The target was the arsenical resistance operon trans-acting repressor ArsD, from Bacilli.

Target sequence: MKSLVLFESEMCCGIKKTGAEVNKNLLYLSPTLQKIQRETNYEVERHSLTIEPNVFLENEEVKSLIDKNGISVLPITVVDGEVKKFGAYPSLKEFENFTGVNE

Starting minibinder sequence: GLLVKNPEITLISPGDFTVTMDLETPEGEKLYAWVIFQDNRPIAFAMKGLKRPLSKALAREIAEEAKRLIDERLKEELN

A model of the two together, with the target as the first chain:
């Protein structure tokens, strides 16, 4: 099964914030994830540490990264069960490389 | 209260820790807890083994145990 999972410290992009500035560098993220869901066979999941901490505990590699580096290791991107990037969101190009979207 | 076994503290940086504990409740429930601290405050907490909804009282007890372990570790390291 094809899967793309983002493990995040909080909900991304300021949408959950009380009107604070939107991080313009992440405006591509939601549209990109939606496109991946629509145009590829990838199932896309997002998990927030503050909302779903047990999902993090159940992933041994994610837990190990957090234990070693603290929550600054988030976000962590897992593609087909394999950690492909941590510490930052993938760029649009990296998402394309991981999933085949736009190719 | 809670019986704490195999506590492990991972010090990441000042004020940032993770704590894992094997726990047993007075009712005999065997739990595994993972508590993440940032700036000396618990910011996330996960567990395995609980077969019932997590009560606020139990959650506070677990966080207090984790904090106690951290405080003990910090006192030892200042000596």
């Amino acid at each position: 099964m094809k899967s793309l999972v983002l493990f995040e410290s909080e909900m991304c992009c300021g949408i959950k914030k009380t009107g604070a500035e939107v991080n313009k560098n992440l405006l591509y993220l939601s549209p990109t994830l939606q496109k991946i869901q629509r145009e590829t066979n990838y199932e896309v999941e997002r998990h927030s540490l503050t909302i779903e901490p047990n999902v993090f505990l159940e992933n041994e590699e994610v837990k190990s990264l957090i234990d070693k580096n603290g929550i600054s290791v988030l976000p962590i991107t897992v593609v087909d069960g394999e950690v492909k990037k941590f510490g930052a969101y993938p760029s649009l190009k990296e998402f394309e490389n991981f999933t085949g979207v736009n190719e | 209260g809670l019986l704490v076994k195999n506590p492990e503290i991972t010090l990441i940086s000042p004020g940032d820790f993770t704590v894992t504990m094997d726990l047993e409740t007075p009712e005999g429930e065997k739990l595994y807890a993972w508590v993440i601290f940032q700036d000396n405050r618990p910011i996330a907490f996960a567990m395995k083994g609980l077969k019932r909804p997590l009560s606020k009282a139990l959650a506070r007890e677990i966080a207090e145990e984790a904090k106690r372990l951290i405080d003990e570790r910090l006192k030892e390291e200042l000596n």

All structures and effects on binding were computed predictions, not measurements.

## Variant 1: T10N, A46Q

The binder was changed by T10N in strand 2 and A46Q in strand 5. T10 had grazed target D67, while A46 had rested against target P53, N54 and L57. What followed was a predicted enhancement of binding, and this variant became the reference.

N10 packed against target D67, and Q46 hydrogen-bonded to the target backbone at L49, E52 and N54 through L57. Binder M47 traded its backbone hydrogen bond with target N54 for one with P53. Either change could have supplied the gain.

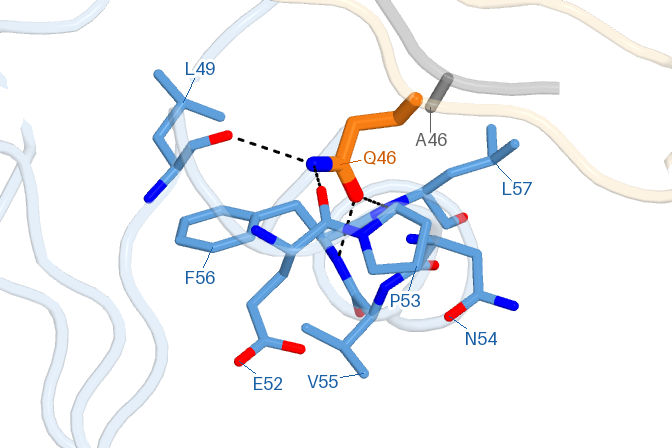
A46Q, with the old side chain in gray, the new one in orange, and target L49 and E52 through L57 in blue. In every panel, a dashed line is a polar contact in that particular model; the text goes by what most predictions agree on, which may be fewer bonds.

## Variant 2: R41M, M47V

Both changes lay in strand 5, where binder R41 had no stable target contact and M47 shared a backbone hydrogen bond with target P53. Carrying R41M and M47V, the binder formed a far weaker predicted interaction than the reference did.

Neither new residue held a contact, and binder Q46 lost its hydrogen bonds to target L49 and E52. The strand may have sat less well against the target, though the two changes were not separated.

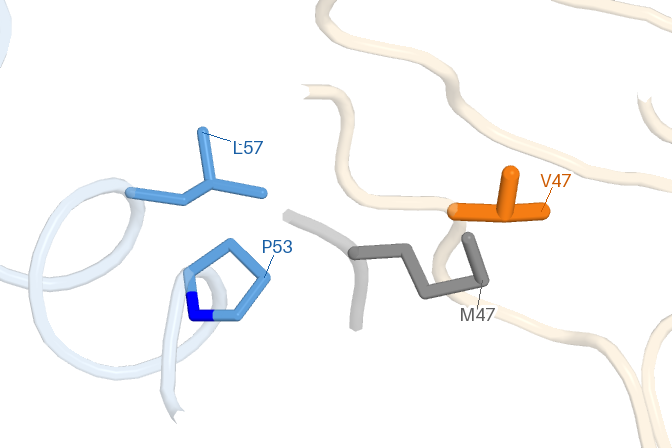
M47V beside target P53 and L57.

## Variant 3: W34G, M47I

W34G removed a strand 4 side chain that had lain across target F56, L57, K63, I66 and D67 and hydrogen-bonded to D67. M47I replaced the backbone partner of target P53. With both, the modelled complex seemed far more loosely bound.

The binder could not be placed reliably. Glycine offers neither the broad surface of an indole nor its NH donor, so losing W34 was the likelier cause.

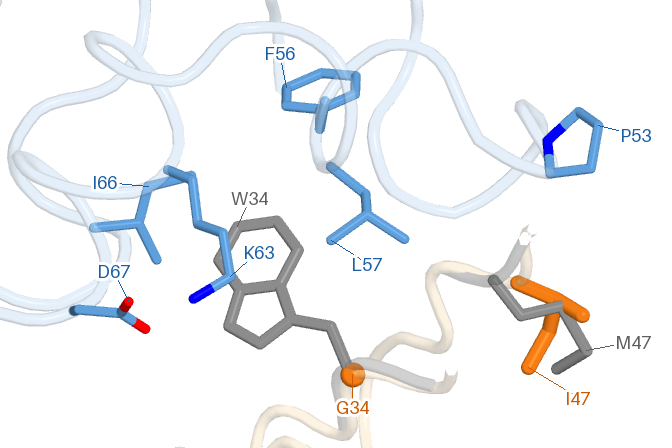
W34G and M47I laid onto the reference pose, with target P53, F56, L57, K63, I66 and D67.

## Variant 4: Q46A, I70G

Q46A removed the glutamine that had hydrogen-bonded along the target backbone, and I70G changed a residue in binder helix 1 with no stable target contact. Once both were introduced, the design became a tighter predicted binder and the new reference, carrying T10N and I70G.

A46 again packed against target P53, N54 and L57, and the backbone bond of binder M47 returned to target N54. The glutamine's hydrogen bonds thus appeared dispensable, perhaps because burying a polar amide costs much of what its bonds repay. The contacts did not show which change produced the gain.

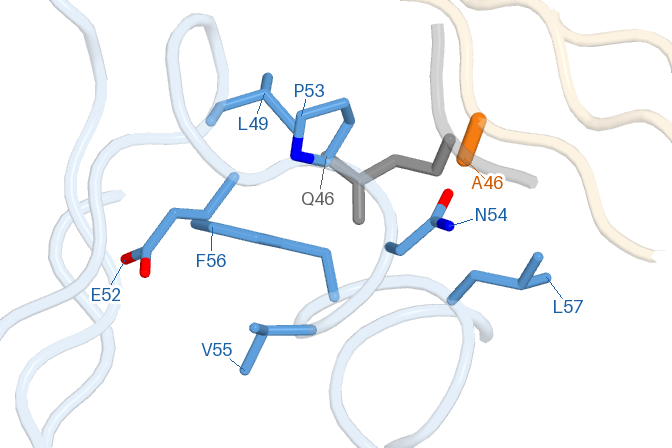
Q46A with target L49 and E52 through L57.

## Variant 5: I12V, A46S

Binder I12, in strand 2, had touched target D67, N69 and G70, and A46 had touched target P53, N54 and L57. Engineered into the reference, I12V and A46S loosened predicted binding.

The shorter V12 reached only target N69, while S46 kept alanine's packing and added a hydrogen bond to target N54. Lost packing at position 12, or the cost of stripping water from the serine hydroxyl, may have outweighed that bond.

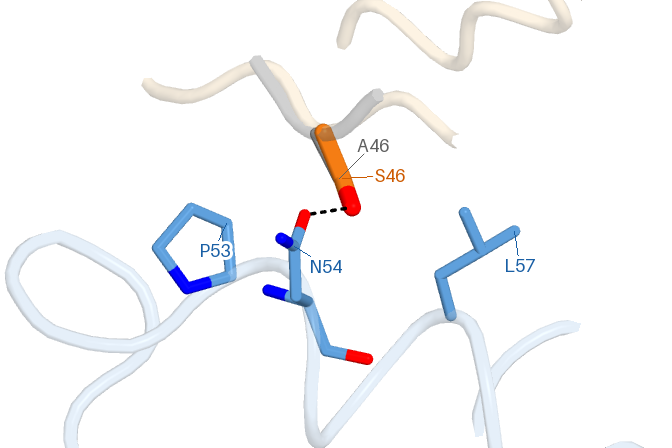
A46S against target P53, N54 and L57.

## Variant 6: Y32I, M47V

The binder was changed by Y32I in strand 4 and by M47V. Y32 had leaned on target L57, and M47 had made a backbone hydrogen bond to target N54. No net effect on binding was predicted, and the reference stayed.

I32 made no stable contact, and binder K48 also came off target L57, suggesting that these contacts mattered little. V47 kept the bond to target N54, as suits a main-chain interaction.

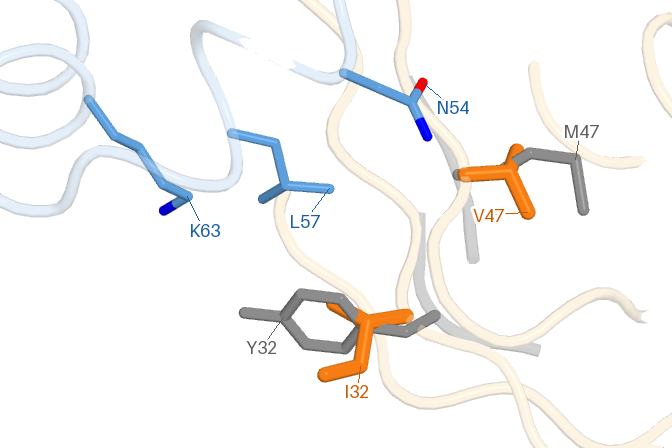
M47V and Y32I near target N54, L57 and K63.

## Variant 7: I12K, M47F

I12K replaced the isoleucine lying against target D67, N69 and G70, and M47F altered the backbone partner of target N54. Carrying both, the binder formed a predicted interaction that roughly matched that of the reference.

K12 packed against target N69 and hydrogen-bonded to its backbone, possibly making up for the lost packing. F47 retained the bond to target N54.

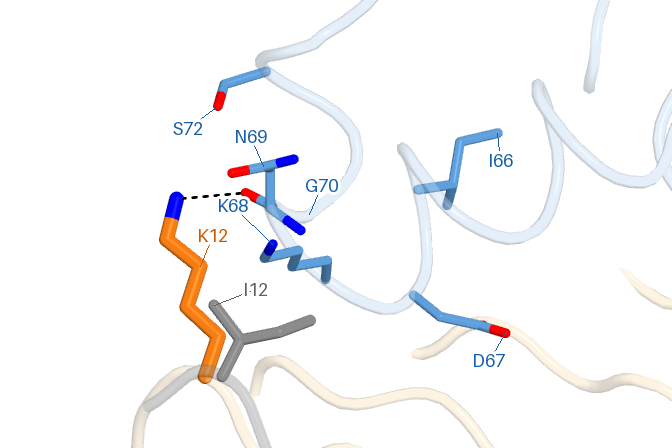
I12K with target I66 through G70 and S72.

## Variant 8: Y32F, I36R

In strand 4, binder Y32 had contacted target L57, and I36 had packed against target L49 and I66. With Y32F and I36R, the modelled complex seemed more loosely bound.

F32 still touched target L57, but R36 left both of isoleucine's partners for target I71. Placing a charge against an aliphatic patch was the more plausible cause.

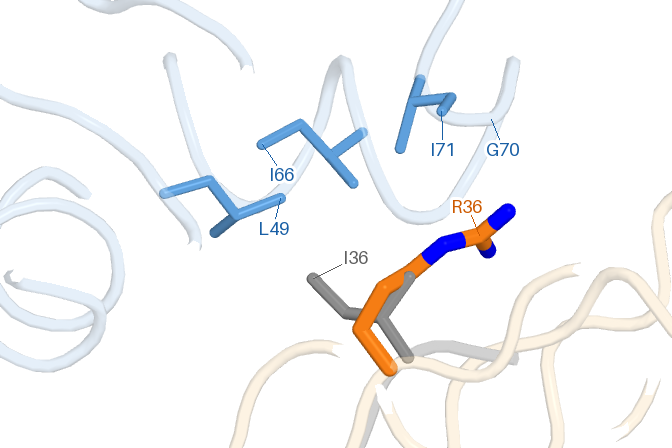
I36R with target L49, I66, G70 and I71.

## Variant 9: N6G, A57E

Binder N6, in a loop, and A57, in helix 1, had no lasting contact with the target. Once N6G and A57E were introduced, the design was predicted to bind neither more tightly nor more weakly.

The new residues also stayed off the target, which probably explained the indifference.

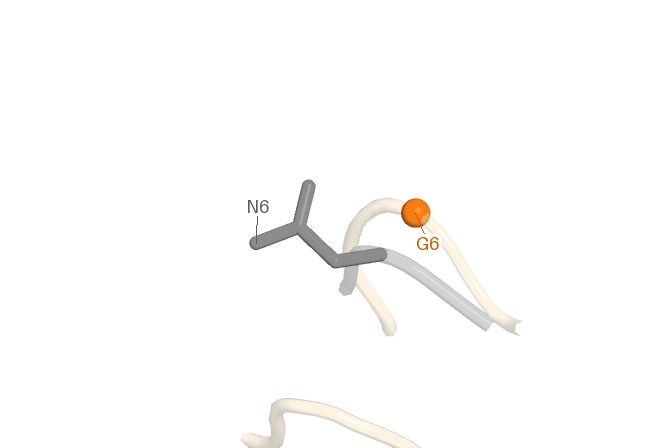
N6G, with no target residue near enough to draw.

## Variant 10: W34P, Q38I

In strand 4, binder W34 had covered target F56, L57, K63 and I66 and hydrogen-bonded to D67, while Q38 had touched target I71. Built into the reference, W34P and Q38I greatly loosened predicted binding.

The binder adopted a different pose, with P34 on target T50 and P53, and I38 on target L57, K63 and D67. Proline lacks both the indole and the backbone NH used in strand pairing, so it may have undone the original binding face.

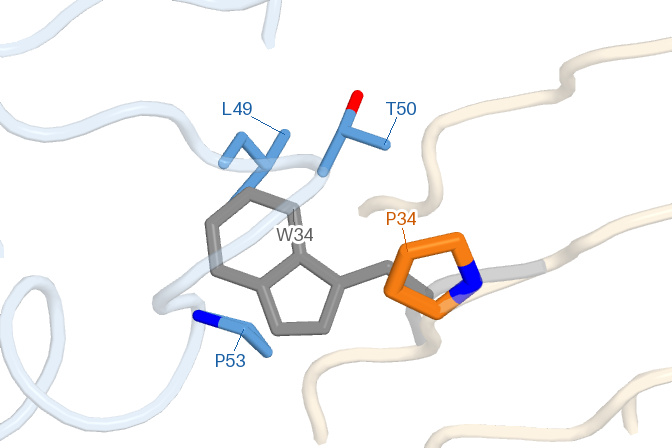
W34P with target L49, T50 and P53, the reference binder laid onto the variant's pose.

## Variant 11: W34R, A44L

The binder was changed by W34R, at the same tryptophan, and by A44L in strand 5, where alanine had sat against target L49. What followed was a severe predicted impairment.

No dependable pose emerged. Arginine could in principle pair with target D67, but probably replaced the indole poorly over the hydrophobic residues. Leucine may also have crowded target L49.

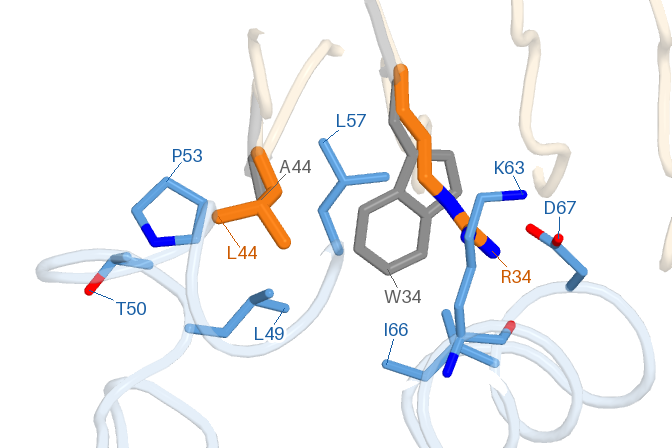
W34R and A44L laid onto the reference pose, with target L49, T50, P53, L57, K63, I66 and D67.

## Variant 12: Q38F, K48M

Binder Q38 had rested on target I71, and K48, in strand 5, on target L57. Carrying Q38F and K48M, the binder was predicted to interact far more weakly than the reference.

Its placement was too uncertain to give contacts. A rigid ring at position 38 may have fitted poorly, or the loss of a positive charge near target E58 may have hurt.

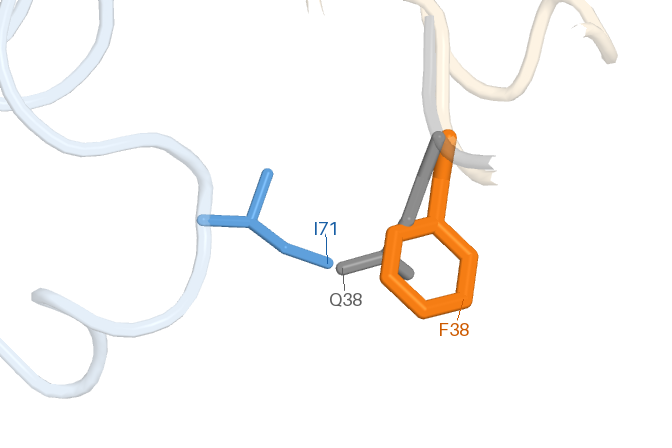
Q38F laid onto the reference pose, beside target I71.

## Variant 13: R52K, I62V

Neither binder R52, in a loop, nor I62, in helix 1, had held a target contact. With R52K and I62V, the modelled complex seemed about as tightly bound.

Both conservative replacements remained out of contact. A hydrogen bond from binder T20 to target K63 disappeared, apparently at little cost.

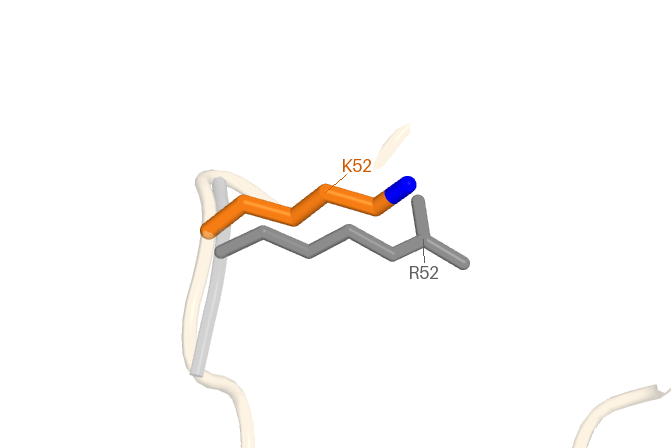
R52K, with no target residue within drawing range.

## Variant 14: K5R, Q38A

Binder K5, in strand 1, had no stable target partner, and Q38 had packed against target I71. Once K5R and Q38A were introduced, the design became neither a tighter nor a weaker predicted binder.

R5 found no partner either, and A38 only brushed target I71. The glutamine's packing therefore seemed to contribute little.

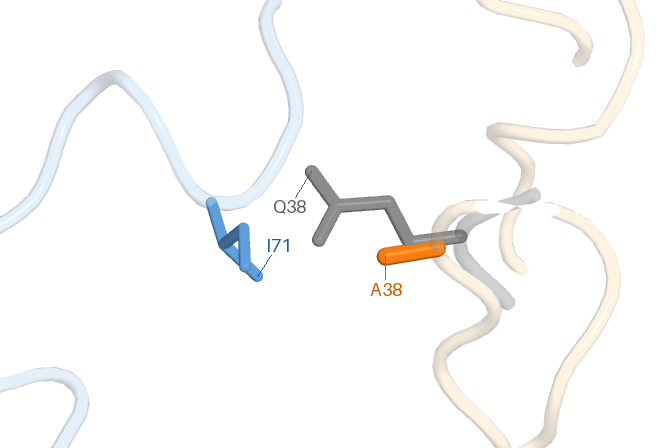
Q38A next to target I71.

## Variant 15: F45I, M47V

In strand 5, binder F45 had grazed target P53, and M47 had made its backbone hydrogen bond to target N54. Engineered into the reference, F45I and M47V tightened predicted binding, and both were carried forward.

The new residues made the same contacts as the old, leaving the gain unexplained. Beta-branched side chains favor strands and might have steadied this one. M47V had also appeared in variants 2 and 6 without a gain, so it could not be credited alone.

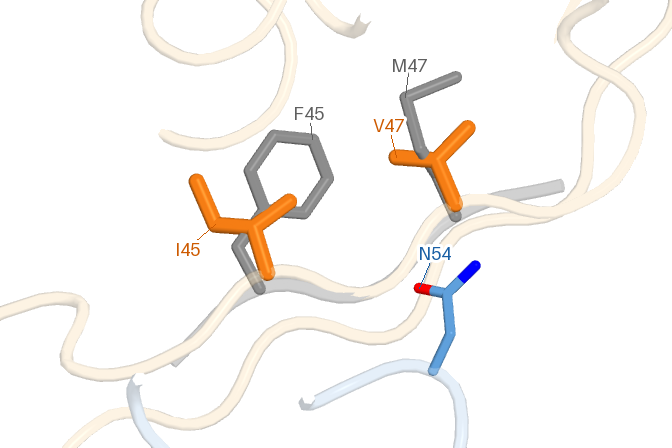
M47V and F45I with target N54.

## Variant 16: N10R, W34M

The binder was changed by N10R and W34M. N10 had packed against target D67, and W34 had bonded to that aspartate while covering target F56, L57, K63 and I66. The predicted result was a large impairment.

R10 gained a hydrogen bond to the backbone of target D67, but M34 reached only target L57, and binder T18 lost its hold on D67. Hydrophobicity alone seemed insufficient at position 34, though N10R may have shared the blame.

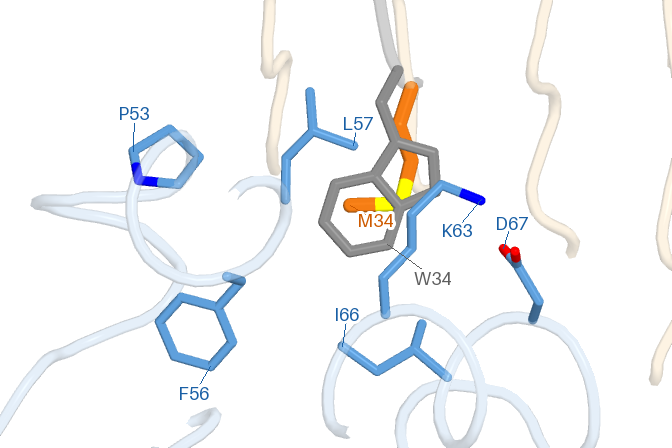
W34M among target P53, F56, L57, K63, I66 and D67.

## Variant 17: A44Y, K48Y

Binder A44 had touched target L49, and K48 had lain along target L57 and E58, forming a salt bridge with the latter. Carrying A44Y and K48Y, the binder formed a much weaker computed interaction than the reference.

Y44 packed against target L49, T50 and I71 and hydrogen-bonded to target S9, but binder I36 and Q38 lost their packing. Y48 only skimmed the target. The bulk at position 44 may have propped the sheet away, compounding the lost salt bridge.

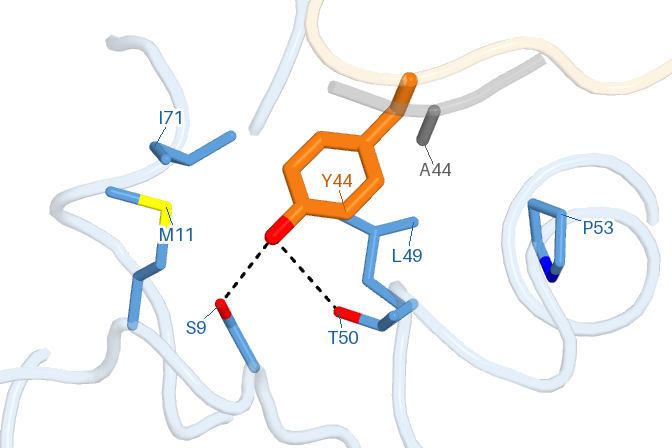
A44Y with target S9, M11, L49, T50, P53 and I71.

## Variant 18: Q38Y, A46N

Binder Q38 had contacted target I71, and A46 had fitted against target P53, N54 and L57. With Q38Y and A46N, the modelled complex seemed far more loosely bound.

Y38 still met target I71, but N46 lost target N54, while binder I12 and K48 slipped off target D67 and L57, respectively. Either larger side chain could have shifted the sheet, and the ring at position 38 recalled variant 12.

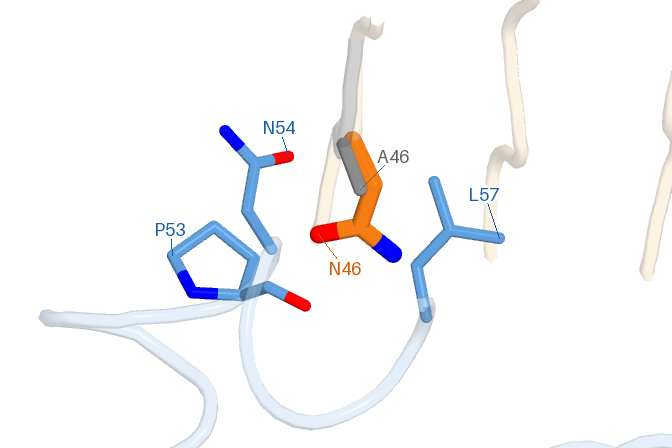
A46N beside target P53, N54 and L57.

## The best design and what the predictions favored

Variant 15 ranked highest, carrying T10N, F45I, M47V and I70G relative to the start. Its predicted binding was far better than that of the starting design, and its interface was modelled with confidence.

Final sequence: GLLVKNPEINLISPGDFTVTMDLETPEGEKLYAWVIFQDNRPIAIAVKGLKRPLSKALAREIAEEAKRLGDERLKEELN

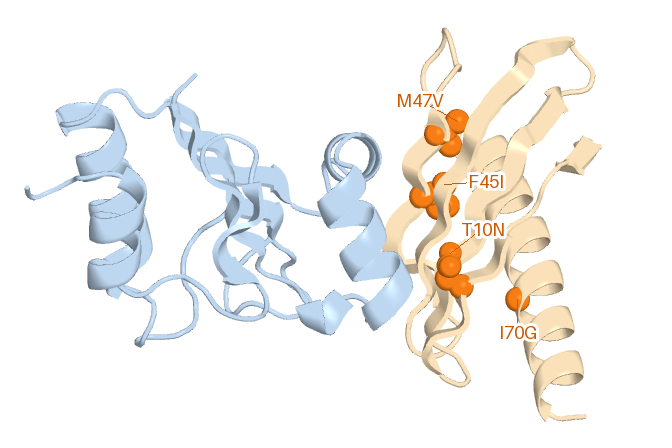
The whole final complex, with the target in pale blue, the binder in pale orange, and side chains that differ from the start as orange spheres.

The predictions favored a binder sheet laid across the target's hydrophobic L49, F56, L57, I66 and I71. Changes always came in pairs, so the preferences of single positions remained inferences. The clearest was for tryptophan at binder position 34, combining broad packing with a hydrogen bond to target D67. Every variant that replaced it fared far worse. Nearby, the predictions favored an aliphatic residue at binder position 36, against target L49 and I66, and small alanines at 44 and 46, although glutamine was also accommodated at 46.

Around this core, binder N10, I12 and T18 met target D67, binder I43 covered target M11 and I71, and binder K48 paired with target E58. Binder position 47 bonded to target N54 through the backbone and accepted several side chains when next to A46, with the best design beta-branched at both 45 and 47. Binder positions 12 and 32 allowed some variation, and 38 tolerated alanine.

The predictions argued against a positive charge at binder position 36, aromatic rings at 38, bulk at 44 and loss of the lysine at 48. Extra hydrogen bonds did not rescue variants that gave up the central hydrophobic packing.